# Substitutions in a nanobody directed at a Selenomonas HPt domain-containing protein

The nanobody covers a largely helical surface of an HPt domain-containing protein from Selenomonas, where hydrophobic side chains lie among basic and polar ones. All structures and outcomes described here are computed predictions, not measurements.

Target sequence: MEQLEIKQILSDAGTDYNKGLERFMGNVALYHKFLLKFLDDSSFAKFKESFAASDMEQAAKSVHTLKGTAGNLSLMSLFTAADEMVQALRVGKSSQETGPLAEQVEKVYNETCEAIRKTIK

Starting binder: EVQLVESGGGLVQPGGSLRLSCAASGFVSDLGLMSWVRQAPGKGLEWVATINSDGTIIDYVDSVQGRFTISRDNAKKSLYLQMNSLRAEDTAVYYCARSRDVDDEDDDTGYKRGQGTLVTVSS

Numbering is sequential along each chain rather than by an antibody scheme. Initially, binder T50, I57 and D59 in CDR2 surround target F34, and D59 forms a salt bridge with target K33. Binder L33 rests against target F24 and N72, binder W47 against target L30, and binder V37 and Y111 against target M25. CDR3 also reaches target K19, R23, G71 and F79. Each variant is built on and compared with the incumbent, the best design so far.

Variant 1. If D107G is introduced into the binder, predicted binding stays about the same. This CDR3 aspartate only grazes target K19, and glycine makes no lasting contact, so there appears to be little to lose in this design. The starting design remains the incumbent.

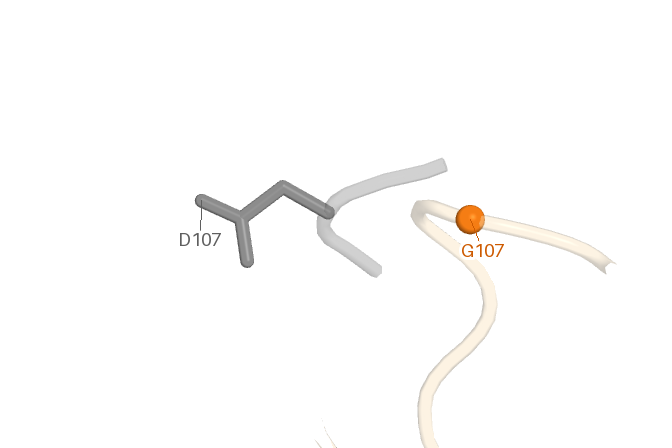
D107G, with the old binder overlaid on the new pose and no target residue near enough to draw; close-ups show old side chains in gray, new ones in orange and target residues in blue. Here and below, any dashes link polar atoms that lie close in one sampled model; the discussion ignores those that don't recur across predictions.

Variant 2. Judged against the incumbent, T56S confers essentially no change in predicted binding. The CDR2 threonine brushes target D41, while serine brushes D41 and S42. Binder W47 gains packing on target F34, but binder S99 and D108 lose hydrogen bonds to target R23 and K19, respectively. These changes may offset one another, and the substitution is not kept.

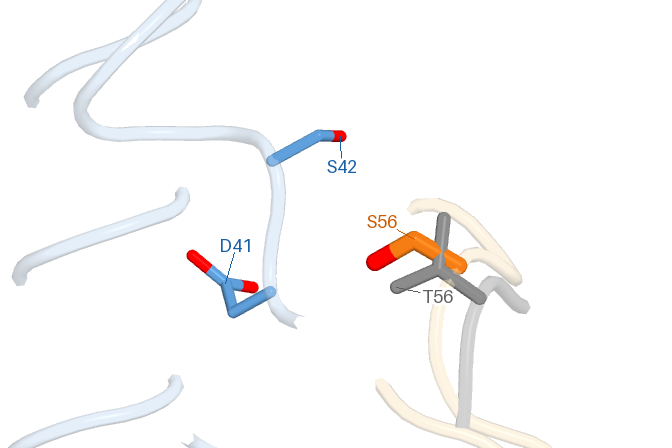
T56S with target D41 and S42.

Variant 3. Predicted binding with I57L improves. Leucine preserves this CDR2 position's packing against target F34 and K37 and also reaches T69. Branching farther from the backbone may fit the patch better, even though CDR3 loses hydrogen bonds to target R23 and K19 and packing on G71. I57L is carried forward.

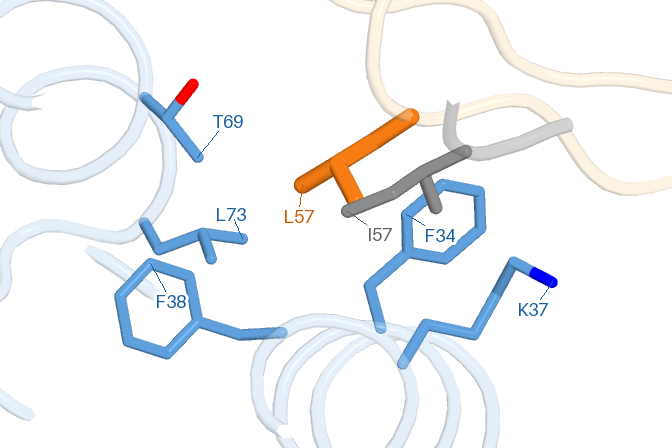
I57L with target F34, K37, F38, T69 and L73.

Variant 4. For S53A, the computed outcome is positive for binding. This CDR2 position gives up its hydrogen bond to target N72, and alanine has no steady contact. However, binder W47 now packs against target K33, binder T56 meets target T65, and binder S99 recovers its bond to the target R23 backbone. The benefit therefore seems indirect, and S53A is kept.

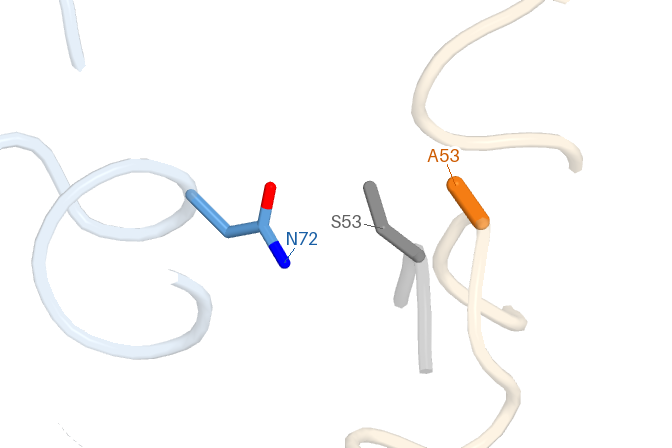
S53A with target N72.

Variant 5. If T50K is introduced, binding is predicted to weaken greatly. The CDR2 threonine lies against target F34, whereas the lysine variant has no reliable bound arrangement. A long, charged side chain probably fits poorly beside this aromatic ring. T50 stays.

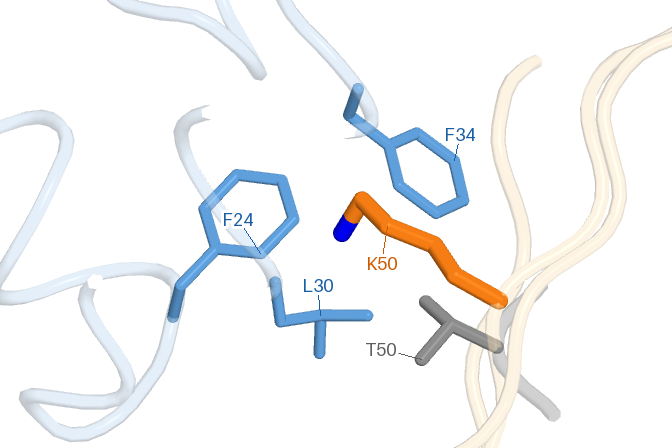
T50K with target F24, L30 and F34.

Variant 6. Relative to the incumbent, L57Y confers much diminished predicted binding. Leucine contacts target F34, but with tyrosine the binder cannot be placed with confidence. The rigid ring may be too bulky for a space that accepts leucine or isoleucine. L57 stays.

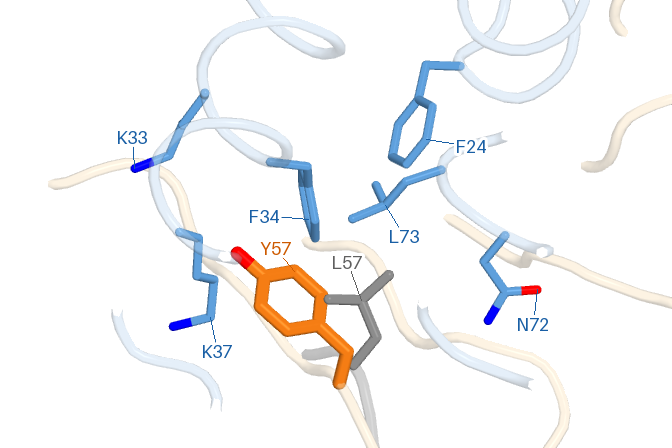
L57Y overlaid on the earlier pose, with target residues including F34, K37 and L73.

Variant 7. Modelled binding with S99E worsens sharply. The CDR3 serine packs against target R23 and hydrogen-bonds to its backbone; glutamate leaves the binding geometry uncertain. Although its charge complements arginine, it may be too long for this close approach to the main chain. S99 stays.

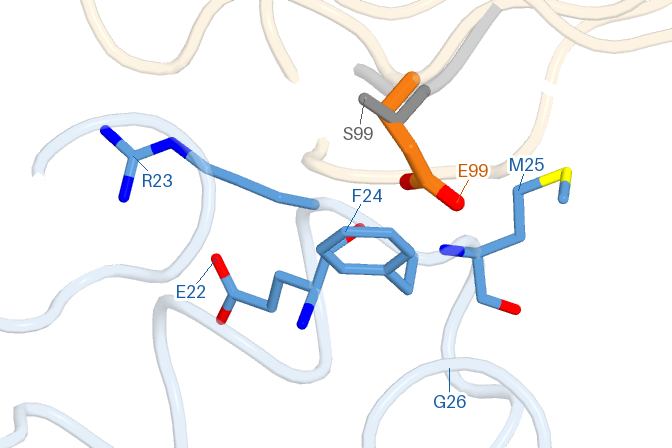
S99E overlaid on the earlier pose, with target E22 through G26.

Variant 8. For T50V, the computed outcome is strongly negative for binding. The incumbent's threonine touches target F34, while valine yields no dependable complex. Valine is similar in shape but has a methyl in place of the hydroxyl, suggesting that the hydroxyl matters, though the contacts do not show why. The substitution is discarded.

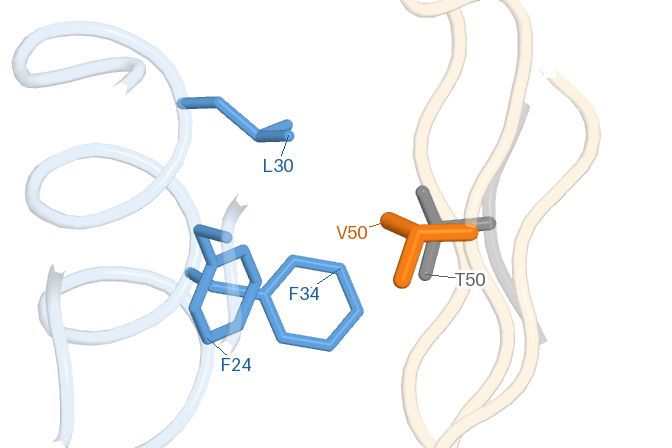
T50V with target F24, L30 and F34.

Variant 9. If T109I is introduced into CDR3, binding is expected to weaken. Neither residue contacts the target steadily, and the backbone of binder Y60 gains a hydrogen bond to target K33. The contacts leave the decline unexplained, and the incumbent stands.

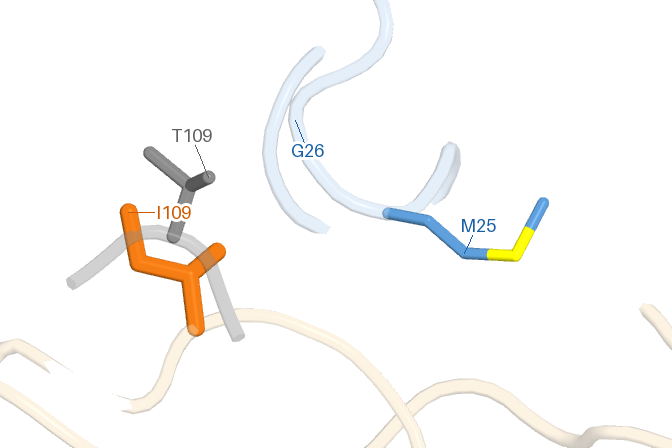
T109I with target M25 and G26.

Variant 10. Judged against the incumbent, S99R confers greatly diminished predicted binding. Serine's close fit against target R23 gives way to a complex that cannot be modelled confidently. Charge repulsion could contribute, but glutamate also fares badly, making size the likelier shared cause. S99 is again retained.

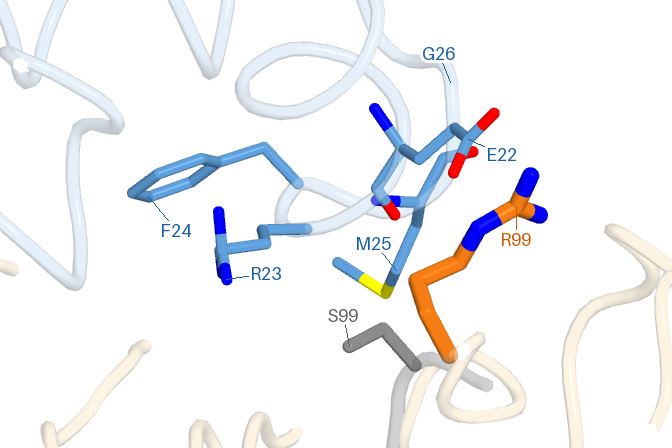
S99R overlaid on the earlier pose, with target E22 through G26.

Variant 11. Predicted binding with T56S, now in a binder carrying S53A+I57L, improves. Threonine's packing against target T65 is replaced by a serine hydrogen bond to target T69. That bond is absent in variant 2, so the intervening CDR2 substitutions may position the hydroxyl to make it. T56S is carried forward.

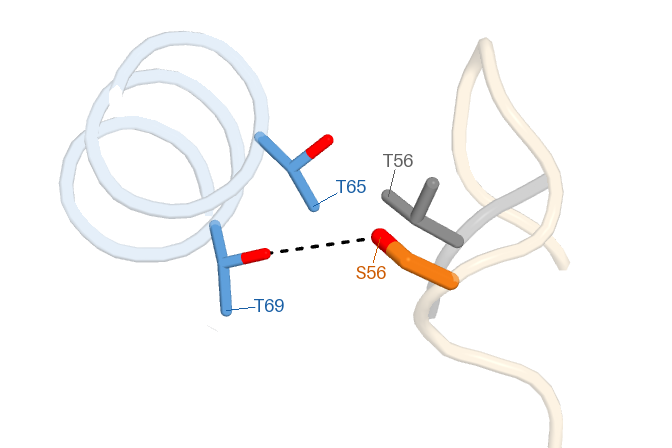
T56S with target T65 and T69.

Variant 12. For T109G, the computed outcome is positive for binding. Threonine has no persistent contact, whereas glycine forms a backbone-to-backbone hydrogen bond with target R23. The backbone of binder R100 also bonds to R23, and binder L57 and V102 gain packing on target K37 and M76, respectively. Glycine may permit a CDR3 conformation that β-branched threonine and isoleucine hinder. T109G is kept.

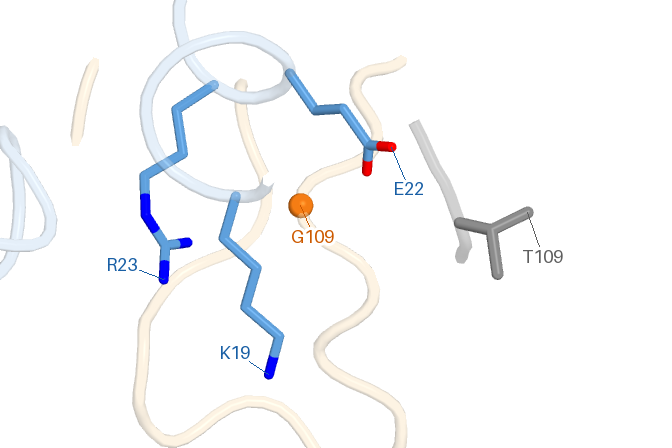
T109G with target K19, E22 and R23, the old binder overlaid on the new pose.

Variant 13. If V102I is introduced, binding is predicted to weaken severely. The CDR3 valine nestles against target G71, M76 and F79; isoleucine leaves that patch and only skims target R23. The site apparently has little room for an extra carbon. V102 stays.

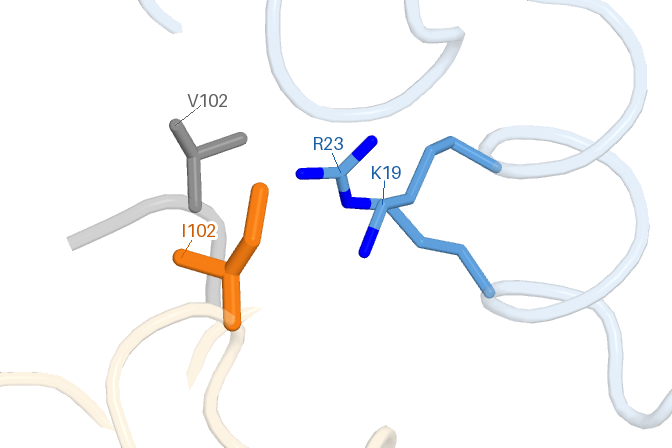
V102I with target K19 and R23, the old binder overlaid on the new pose.

Variant 14. Against the incumbent, R100W confers far weaker predicted binding. This CDR3 position trades its backbone hydrogen bond to target R23 for packing on R23, G71 and F79. The binder shifts, bringing its L31 against target H64, G68 and N72. Meanwhile, binder N52 and S99 lose hydrogen bonds to target N72 and R23, and binder W47 leaves target K33. The large ring seems to buy new contacts by displacing more useful ones, and R100 stays.

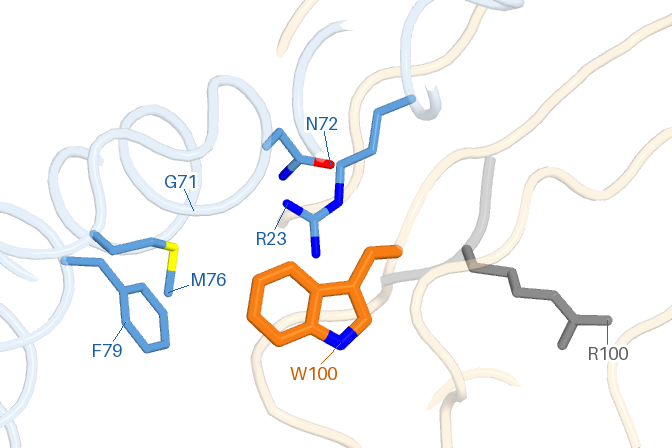
R100W with target R23, G71, N72, M76 and F79.

Variant 15. Modelled binding with N52A worsens. The CDR2 asparagine hydrogen-bonds to target N72, which alanine scarcely reaches. Binder D54 gains packing on target T65, while binder W47 loses it on target K33. Removing the amide plausibly accounts for the decline, and N52 is retained.

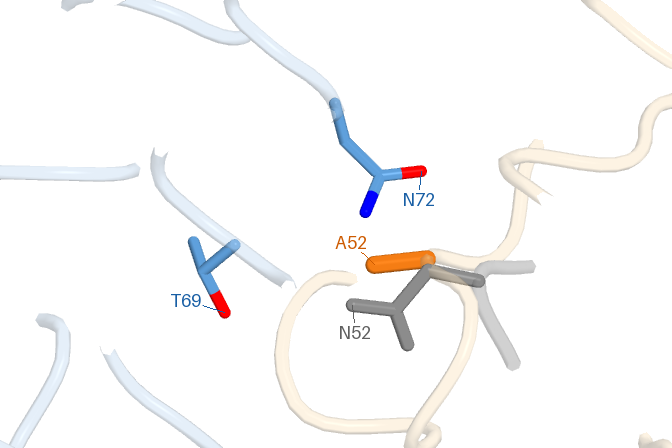
N52A with target T69 and N72.

Variant 16. For E105M, the computed outcome is strongly negative for binding. Neither side chain at this CDR3 position holds a target contact, so the effect is presumably indirect. Binder N52 loses its bond to target N72 and binder V102 its packing on target M76, although binder D54 and Y60 gain contacts with target T65 and K33. E105 stays.

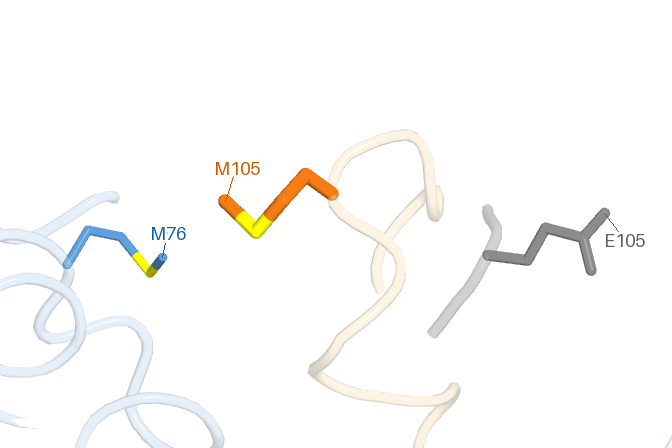
E105M with target M76, the old binder overlaid on the new pose.

Variant 17. If S56N is introduced, binding is predicted to improve. Asparagine keeps the hydrogen bond to target T69 and adds one to target D41, its amide apparently spanning partners that a shorter side chain cannot. Binder D54 and L57 also gain packing on target T65 and L73, respectively. S56N is kept.

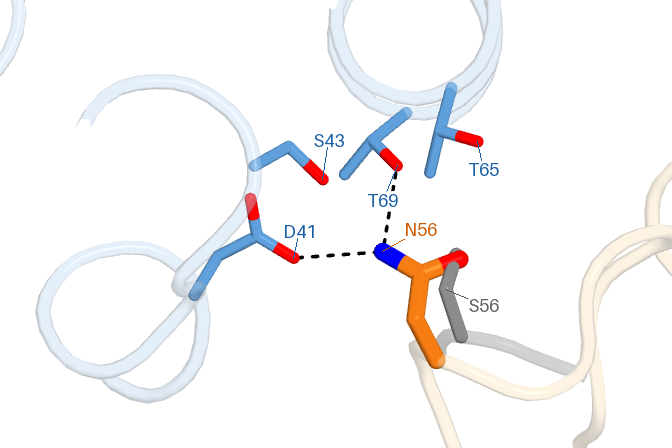
S56N with target D41, S43, T65 and T69.

The best design overall is variant 17, which carries S53A+T56N+I57L+T109G relative to the start. Its predicted binding is far better than that of the starting design, and its interface is modelled with confidence.

Final binder: EVQLVESGGGLVQPGGSLRLSCAASGFVSDLGLMSWVRQAPGKGLEWVATINADGNLIDYVDSVQGRFTISRDNAKKSLYLQMNSLRAEDTAVYYCARSRDVDDEDDDGGYKRGQGTLVTVSS

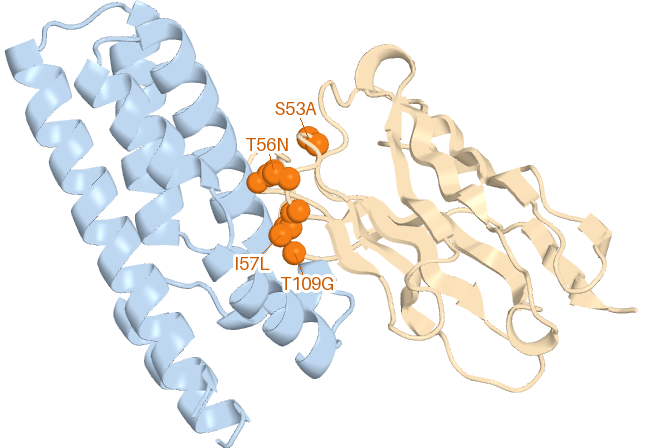
The final complex, with the target in pale blue, the binder in pale orange and side chains that differ from the start as orange spheres.

The predictions favor closely fitted packing around target F34, supplied by binder W47, T50, L57 and D59, with D59 also pairing with target K33. Hydrophobic binder L33, V37 and Y111 cover target F24 and M25, though these positions are untested. Along the neighboring polar surface, the favored binder has asparagine at 52 for target N72, asparagine at 56 for target D41 and T69, and alanine at 53.

In CDR3, the predictions favor a small serine at 99 and glycine at 109, both bonding to the backbone of target R23, and valine at 102 against target M76 and F79. Binder R100 and D107 also engage R23, through a backbone hydrogen bond and a salt bridge. The predictions disfavor larger side chains at binder positions 50, 57, 99 and 102, tryptophan at 100, isoleucine at 109, and loss of the T50 hydroxyl or N52 amide. They also favor keeping binder E105 over methionine, even though it makes no steady contact with the target.